The starting design is a nanobody that lies across a largely helical face of its target, Suppressor of fused protein (SUFU) from an unclassified Pseudomonas.

Target: MYEITLDDIWLEKAASSGNAIAQYWVPTSLKQGEIFLLPWRRSEAIEKWYKLSAEGGNPKSMMELAVLLFEKGNIEGFRHWNEQAAVTGYAEFIYGYGSYLAHEPDTYGFPYEPVQGYSLIHSLSILDGGGGMQENVKYKLPLIASKLTPSQILEAKEQSKKWISTHPPLSFFPDKLSR

Starting nanobody: EVQLQASGGGLVQAGGSLRLSCAASGRPLGDFRPAWFRQAPGKEREFVTAIAVFNGSTSYTDSVKGRFTISRDNAKNTVYLEMNSLKPEDTAVYYCATSAFPLYLTITSTKFYAYWGQGTQVTVSS

This is the structural model for those sequences.
């Protein structure tokens, strides 16, 4: 027997009204079994809400959707949402997307764009704290640089300045992993 | 491009402990998200635990929480699985794997893991 609470109804109403936070929490609650639906309808509802939330700019939903699309065999959708996630300014997404473009490594079929890859990873060099990220940036940049000419490295650094000035401030996700 | 070598399996009595190692070559493990999977006889390979690239955060399947610990040693390019309070149901071939997908998420699908080590057998007797 399925039971829907008043809190569930209000959450779904807020999500239907375009609230991006509610649009993230509805599918998250469905995945945790907190809103009871038939299993096959739960899967459809989860994807629907993550898509709406991702289209509304929520970076957590972009990556949840990318995972769902990959599991369904939609690799182009996976690549699209990885790119969109990097645009939001979260360091882990920029690191991953930049690595894929530079093929250092890529197992998901991203185009080979090592200048852009270097540029994205170089933009992470300005981060304070996050020691593990700084170690990885220091490791990764020379690997990508070995694939580039000196003029391409200069081009990538100029692109990095443009990226920083035209995109949201760099950040980490706000949980106990943030430093 | 990365090669993984898992070791440390064996026979142990219930309640005992083992430490598995997964040594990497070709690339530093810090560039990947290492994970452990296991496959019991007649079952599909299942996620056990993973450790994040940037902050060392860990995730565990519910059946091993509090008993298993993943860690890594970047200087040795090795990831470890410390298994305590072992139970007969932990009997399986244990595999290490890596994914280049950057992860605040726990990724349990084997499809995301492009690089796999050979398995090491863990047998827990009652």
């Amino acid at each position: 027997m399925y039971e829907i609470t008043l809190d569930d109804i209000w959450l779904e109403k807020a999500a239907s009204s375009g609230n991006a936070i509610a649009q993230y929490w509805v599918p998250t609650s469905l995945k945790q079994g907190e809103i009871f639906l038939l299993p096959w309808r739960r899967s459809e509802a989860i994807e629907k809400w993550y898509k709406l939330s991702a289209e509304g700019g929520n970076p957590k939903s972009m990556m949840e959707l990318a995972v769902l699309l990959f599991e369904k065999g939609n690799i182009e959708g996976f690549r699209h949402w990885n790119e969109q996630a990097a645009v939001t300014g979260y360091a882990e997404f920029i690191y991953g997307y930049g690595s894929y473009l530079a093929h250092e490594p890529d197992t998901y079929g991203f185009p080979y764009e090592p200048v852009q890859g270097y540029s994205l990873i170089h933009s992470l060099s300005i981060l304070d704290g996050g020691g593990g990220m700084q170690e990885n940036v220091k490791y990764k940049l020379p690997l990508i640089a070995s694939k580039l000419t000196p003029s391409q490295i200069l081009e990538a650094k100029e692109q990095s300045k443009k990226w920083i000035s035209t995109h949201p401030p760099l950040s980490f996700f706000p949980d106990k992993l943030s430093r | 491009e990365v090669q993984l070598q898992a070791s440390g399996g064996g026979l142990v009595q219930a309640g005992g402990s083992l430490r598995l190692s997964c040594a990497a070559s070709g690339r530093p493990l810090g560039d990947f998200r290492p994970a452990w999977f296991r496959q019991a006889p007649g079952k599909e390979r299942e996620f056990v635990t993973a450790i994040a690239v940037f902050n060392g955060s860990t995730s565990y399947t519910d059946s091993v929480k509090g008993r298993f610990t993943i860690s890594r040693d970047n200087a040795k390019n090795t990831v470890y699985l410390e298994m305590n309070s072992l139970k007969p149901e932990d009997t399986a071939v244990y595999y290490c794997a890596t994914s280049a997908f950057p992860l605040y998420l726990t990724i349990t699908s084997t499809k995301f893991y492009a690089y796999w080590g050979q398995g090491t057998q863990v047998t827990v007797s009652s």

Numbering runs sequentially along each chain, without an antibody scheme. The binder's CDR3 covers a hydrophobic patch around target Met63, Val67 and Phe78, while CDR1 and CDR2 reach the region around target Tyr95 and Asn136. All structures and outcomes here are computed, and none has been tested experimentally.

Each variant is built on the running best, initially the starting design. Substituted residues are always the binder's, and the partners they touch are the target's.

What happens in CDR2 with Phe54 to Tyr and Asn55 to Met, plus Leu103 to Pro in CDR3? Phe54 rests on target Glu92, Tyr95, Met133 and Asn136; the others graze Glu92.

Prediction: The variant is expected to reduce affinity. Tyr54 loses Tyr95 and Asn136, and Met55 and Pro103 find no lasting partner. The added hydroxyl may displace the ring.

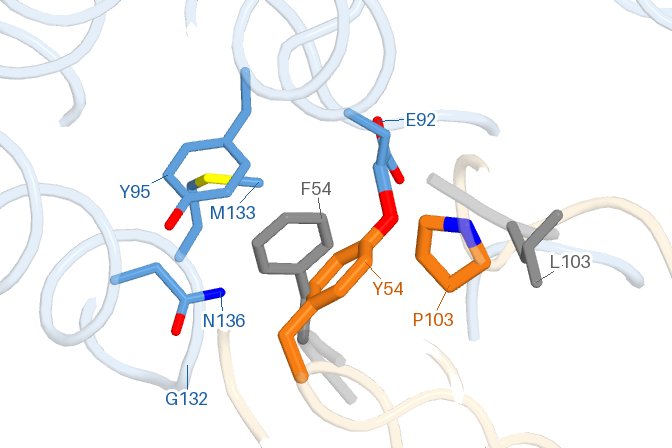
Phe54 to Tyr and Leu103 to Pro, old side chains gray and new ones orange, with target Glu92, Tyr95, Met133 and Asn136 in blue. In every panel, a dashed line is a polar contact in that particular model; the description keeps to bonds found in a majority of the models.

How does CDR3 take Phe101 to Tyr, Ser109 to Thr and Tyr115 to Leu? Phe101 contacts target Met63, Val67, Phe78 and Tyr108, Ser109 meets Glu71, and Tyr115 meets Thr107.

Prediction: Expect sharply reduced affinity. Tyr101 keeps Phe78 and reaches target Tyr100 but lets the rest go, perhaps because a hydroxyl suits this greasy patch poorly. The other contacts also fade.

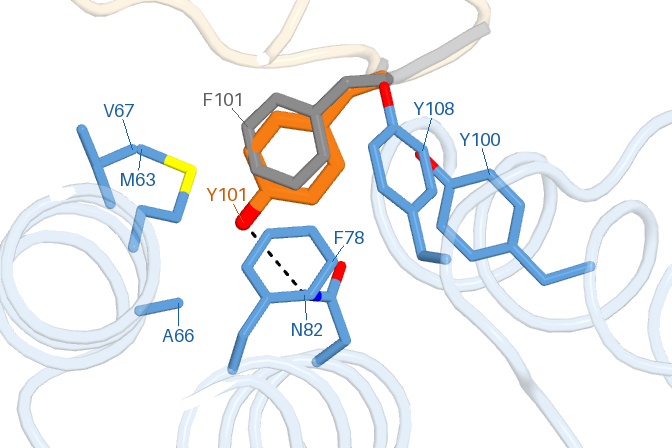
Phe101 to Tyr, with target Met63, Val67, Phe78 and Tyr100.

What about Phe54 to Leu, Lys111 to Arg and Phe112 to Leu? Phe54 spans target Glu92, Tyr95, Met133 and Asn136. In CDR3, Lys111 hydrogen-bonds to the Glu71 backbone and Phe112 covers Val67, Phe70 and Phe78.

Prediction: These substitutions are expected to reduce affinity. Arg111 and Leu112 retain their partners, but Leu54 loses Glu92 and Met133, suggesting that leucine covers too little surface there.

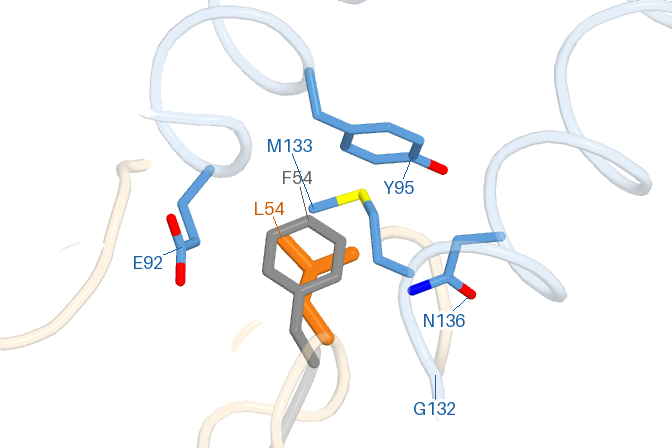
Phe54 to Leu, with target Glu92, Tyr95, Met133 and Asn136.

Where do Asn55 to Phe, Phe101 to Glu and Leu105 to Val lead? Asn55 brushes target Glu92, Phe101 occupies the hydrophobic patch, and Leu105 touches Met63 and Glu64.

Prediction: A large reduction in affinity is expected, and the binder shifts. Phe55 gains Phe173, but Val105 loses Met63. Glu101 leaves the patch and hydrogen-bonds to target Thr107, probably because burying its charge is costly.

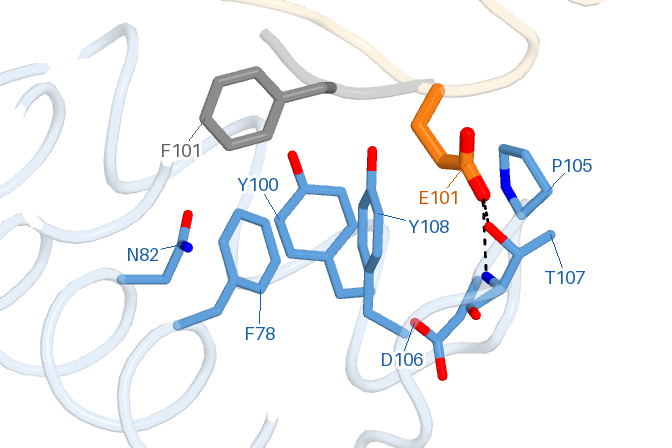
Phe101 to Glu, with target Phe78, Tyr100, Thr107 and Tyr108.

What follows from Ser99 to Thr, Tyr104 to Phe and Ser109 to Arg, all in CDR3? Ser99 hydrogen-bonds to target Tyr108, Tyr104 lies against Lys60, Phe93 and Phe173, and Ser109 touches Glu71.

Prediction: The variant is expected to reduce affinity greatly. It has no reliable placement on the target, so contacts cannot explain the loss.

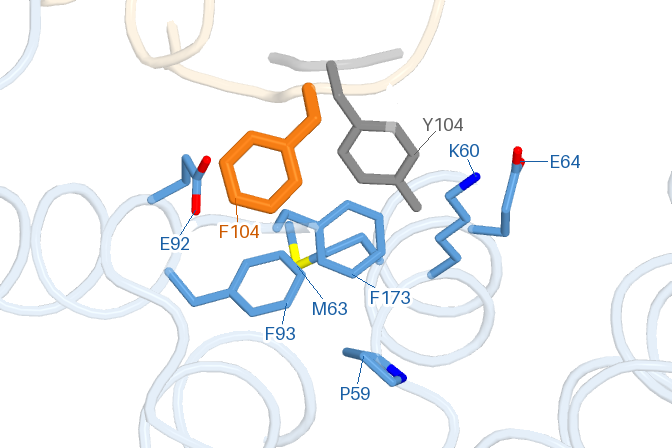
Tyr104 to Phe, with target Lys60, Phe93 and Phe173.

And Ala100 to Gly, Ile107 to Glu and Phe112 to Leu? The Ala100 backbone bonds to target Tyr100, while Ile107 and Phe112 share Val67.

Prediction: Expected affinity falls steeply, and the binding position is uncertain. Glycine may loosen CDR3, or glutamate may sit badly beside Val67.

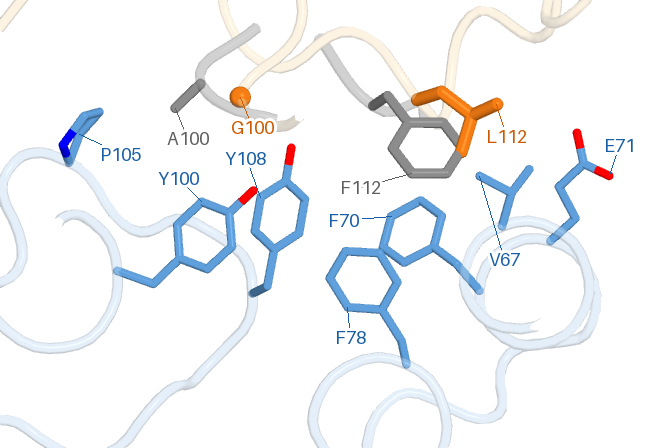
Phe112 to Leu and Ala100 to Gly, with target Val67, Phe70, Phe78 and Tyr100.

How do Asn55 to Glu, Ser57 to Met and Phe101 to Arg fare? Asn55 skims target Glu92, Ser57 in CDR2 has no regular partner, and Phe101 fills the hydrophobic patch.

Prediction: They are expected to reduce affinity severely, leaving no dependable arrangement. Charge at position 101 is again a plausible cause.

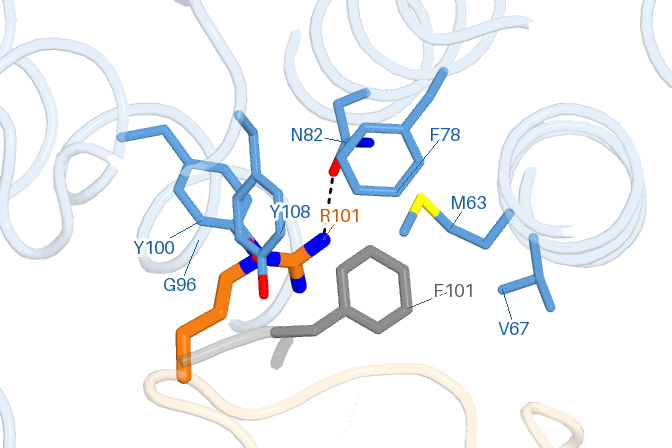
Phe101 to Arg, with target Met63, Val67, Phe78 and Tyr108.

What comes of Arg27 to Gly, Leu103 to Asn and Tyr104 to Lys? Arg27 in CDR1 forms a salt bridge with target Glu104, Leu103 grazes Glu92, and Tyr104 meets Lys60, Phe93 and Phe173.

Prediction: Affinity is expected to be much reduced. The binder moves, Gly27 bonds to Tyr139 through its backbone, and Asn103 reaches Met63. Lys104 holds nothing steadily. Losing both salt bridge and ring probably outweighs the gains.

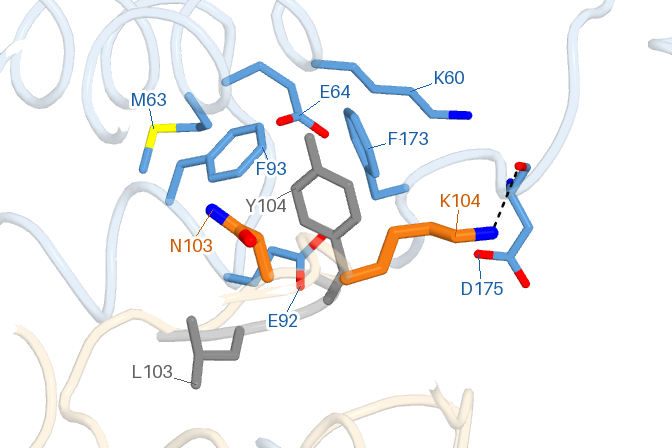
Tyr104 to Lys and Leu103 to Asn, with target Lys60, Met63, Phe93 and Phe173.

What if Phe54 to Tyr comes with Leu105 to Ile and Ser109 to Tyr? The original residues touch the target's Tyr95 region, Met63 and Glu64, and Glu71, respectively.

Prediction: The combination is expected to reduce affinity markedly. Without a trustworthy placement, contacts cannot show which substitution matters.

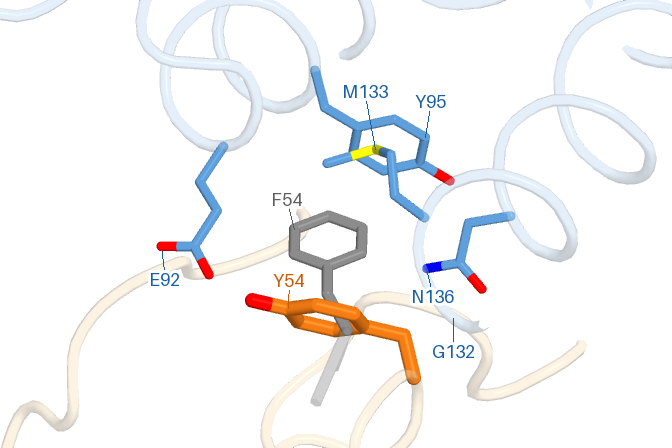
Phe54 to Tyr, laid onto the earlier design's pose, with target Glu92, Tyr95, Met133 and Asn136.

What do Pro28 to Ile, Ala100 to Gly and Phe112 to Tyr do? Pro28 in CDR1 leans on target Tyr139, the Ala100 backbone bonds to Tyr100, and Phe112 covers Val67, Phe70 and Phe78.

Prediction: A steep reduction in affinity is expected, with no settled binding mode. Both variants with Gly100 end this way, hinting that flexibility there is costly.

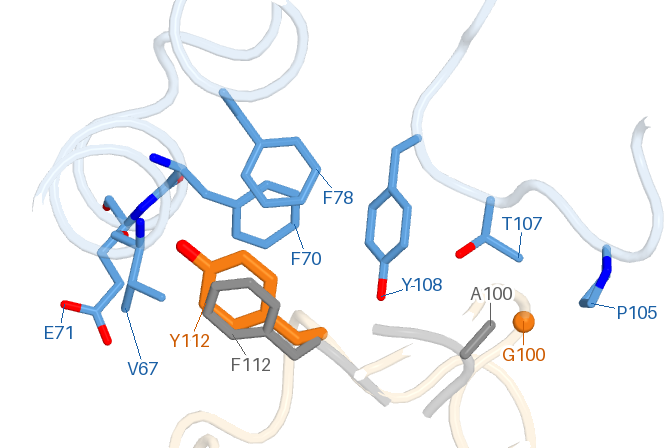
Phe112 to Tyr and Ala100 to Gly, laid onto the earlier design's pose, with target Val67, Phe70 and Phe78.

How about Asn55 to Asp, Tyr104 to Pro and Phe112 to Ile? Asn55 lightly touches target Glu92, Tyr104 sits against Lys60, Phe93 and Phe173, and Phe112 against Val67, Phe70 and Phe78.

Prediction: This variant is expected to reduce affinity. The binder shifts, Pro104 moves to Met63 and Glu64, and Ile112 trades Val67 for Tyr108. Asp55 lands near target Asp175, where like charges probably repel.

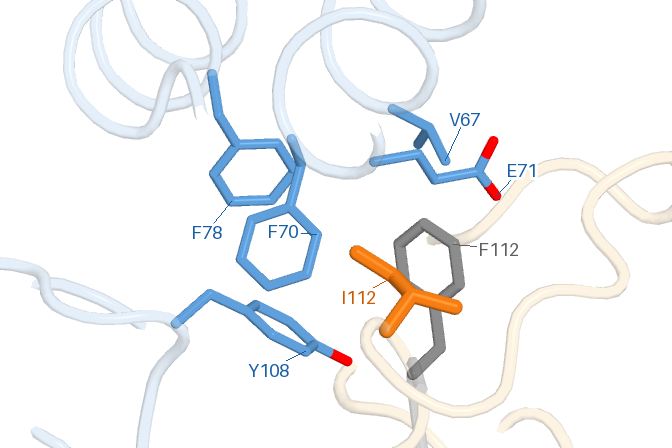
Phe112 to Ile, with target Val67, Phe70, Phe78 and Tyr108.

What results from Asp31 to Phe, Phe54 to Asn and Tyr104 to Trp? Asp31 in CDR1 hydrogen-bonds to target Tyr95, touches Tyr139 and pairs with Lys140. The rings at 54 and 104 meet the Tyr95 and Phe93 regions, respectively.

Prediction: Greatly reduced affinity is expected, and no convincing complex forms. Removing the acid and the Phe54 ring may weaken neighboring footholds together.

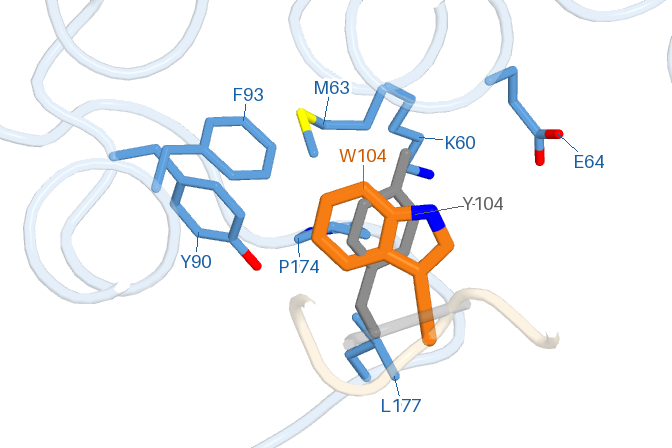
Tyr104 to Trp, with target Lys60, Phe93 and Pro174.

And Arg27 to Leu, Phe112 to Gln and Tyr115 to His? Arg27 pairs with target Glu104, Phe112 covers Val67, Phe70 and Phe78, and Tyr115 touches Thr107.

Prediction: These are expected to reduce affinity heavily, with the placement unresolved. Leucine cannot form the salt bridge, and polar glutamine probably suits the hydrophobic surface poorly.

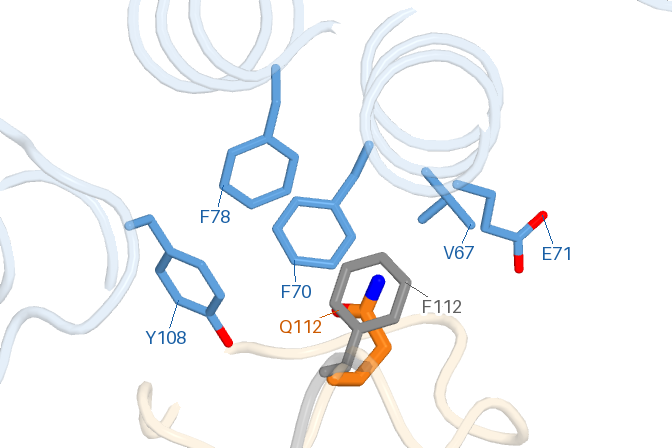
Phe112 to Gln, laid onto the earlier design's pose, with target Val67, Phe70 and Phe78.

What happens with Ala100 to Thr, Pro102 to Thr and Leu105 to Glu in CDR3? The Ala100 backbone bonds to target Tyr100, Pro102 rests on Gly96 and Tyr100, and Leu105 on Met63 and Glu64.

Prediction: The variant is expected to enhance affinity and becomes the running best, carrying all three forward. Thr100 keeps the backbone bond, touches target Pro105 and hydrogen-bonds to Thr107 and Tyr108. Thr102 and Glu105 engage less than their predecessors, so Thr100 is the likeliest, though unproven, source of the gain.

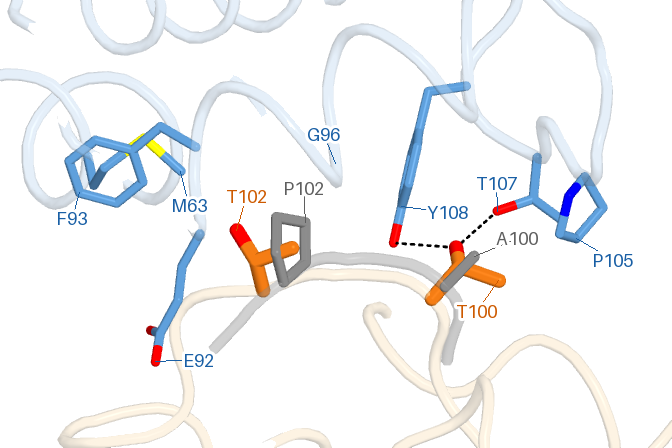
Ala100 to Thr and Pro102 to Thr, with target Gly96, Pro105, Thr107 and Tyr108.

How does this design respond to Phe101 to Ile, Thr102 to His and Ile107 to Tyr? Phe101 covers target Met63, Val67 and Phe78, Thr102 skims Glu92, Gly96 and Tyr100, and Ile107 grazes Val67.

Prediction: Reduced affinity is expected. His102 settles on Tyr95 and Gly96, and Tyr107 on Val67, but Ile101 loses Met63 and Val67. Hydrophobicity alone seems insufficient without the ring's reach.

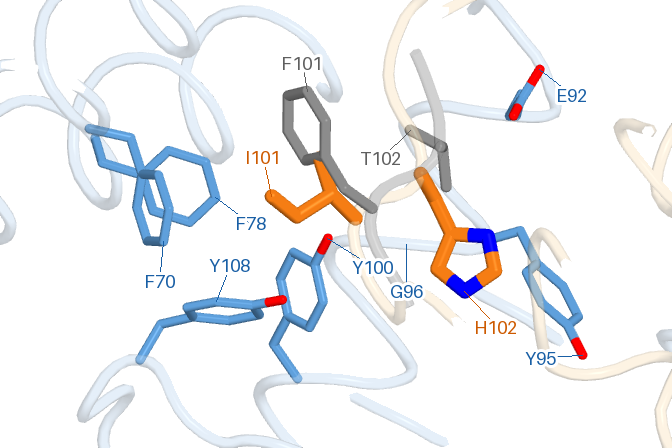
Phe101 to Ile and Thr102 to His, with target Phe78, Tyr95, Gly96 and Tyr108.

What about Gly30 to Ser and Asp31 to Glu in CDR1, with Leu103 to Tyr? The Gly30 backbone bonds to target Asn136, Asp31 engages Tyr95, Tyr139 and Lys140, and Leu103 now touches Met63.

Prediction: Together they are expected to enhance affinity, and all three enter the running best. Ser30 adds a hydrogen bond to Asn136, while Glu31 loses Tyr95 but keeps its salt bridge. Tyr103 covers Met63, Glu64 and Phe93 and hydrogen-bonds to Glu64, apparently suiting this partly polar surface. These gains may outweigh Thr100 losing its bonds to Thr107 and Tyr108.

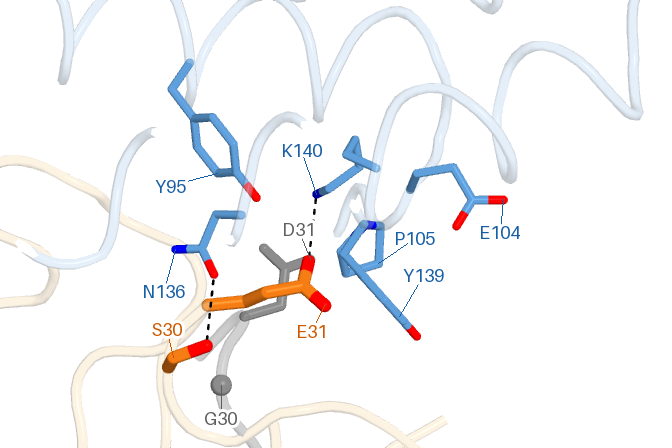
Asp31 to Glu and Gly30 to Ser, with target Tyr95, Asn136, Tyr139 and Lys140.

What do Glu105 to Gly, Thr106 to Ala and Ser109 to Arg bring to CDR3? Glu105 brushes target Tyr24, Lys60 and Glu64, Thr106 has no lasting partner, and Ser109 touches Glu71.

Prediction: Affinity is expected to stay about level, and the running best stands. Gly105 and Ala106 make only glancing contact. Arg109 forms a salt bridge with Glu71, perhaps offset by binder Pro28 losing Tyr139 and Ser30 losing its backbone bond to Asn136.

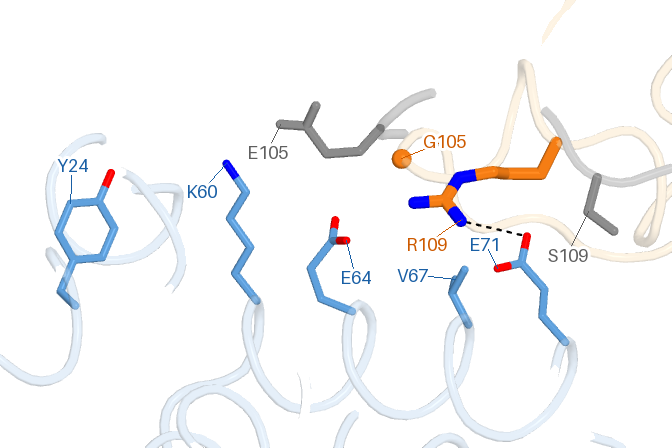
Ser109 to Arg and Glu105 to Gly, with target Lys60, Glu64, Val67 and Glu71.

The overall best carries Gly30 to Ser, Asp31 to Glu, Ala100 to Thr, Pro102 to Thr, Leu103 to Tyr and Leu105 to Glu. Its interface is confidently modelled, and its expected affinity is far above that of the start.

Final nanobody: EVQLQASGGGLVQAGGSLRLSCAASGRPLSEFRPAWFRQAPGKEREFVTAIAVFNGSTSYTDSVKGRFTISRDNAKNTVYLEMNSLKPEDTAVYYCATSTFTYYETITSTKFYAYWGQGTQVTVSS

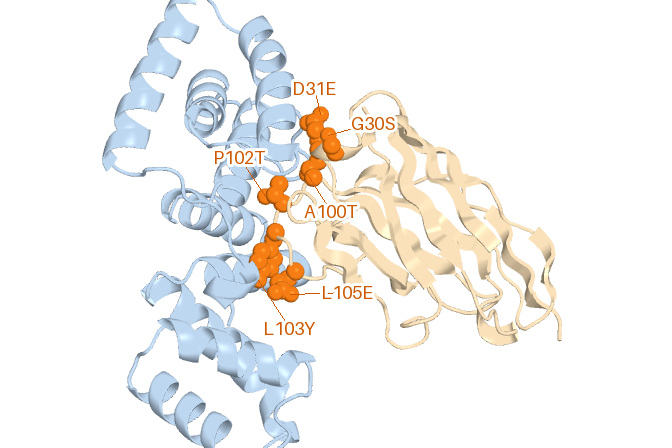
The final complex, target pale blue and binder pale orange, with side chains that differ from the start as orange spheres.

What does this target want from a binder? Substitutions always come in groups, so individual preferences are inferences. The predictions favor phenylalanine at binder positions 101 and 112, over target Met63, Val67, Phe70 and Phe78, and at 54, against Tyr95 and Met133. They favor tyrosine at 103 and 104, where a ring can pack while its hydroxyl reaches target Glu64 or Lys60.

Around this core, they favor small hydroxyl-bearing side chains at binder positions 30, 100 and 102, arginine at 27 facing target Glu104, and an acid at 31 facing Lys140. Binder positions 105 and 106 appear more forgiving. They disfavor charged, polar or smaller replacements for the phenylalanines, glycine at 100, and an acid at 55 near target Asp175.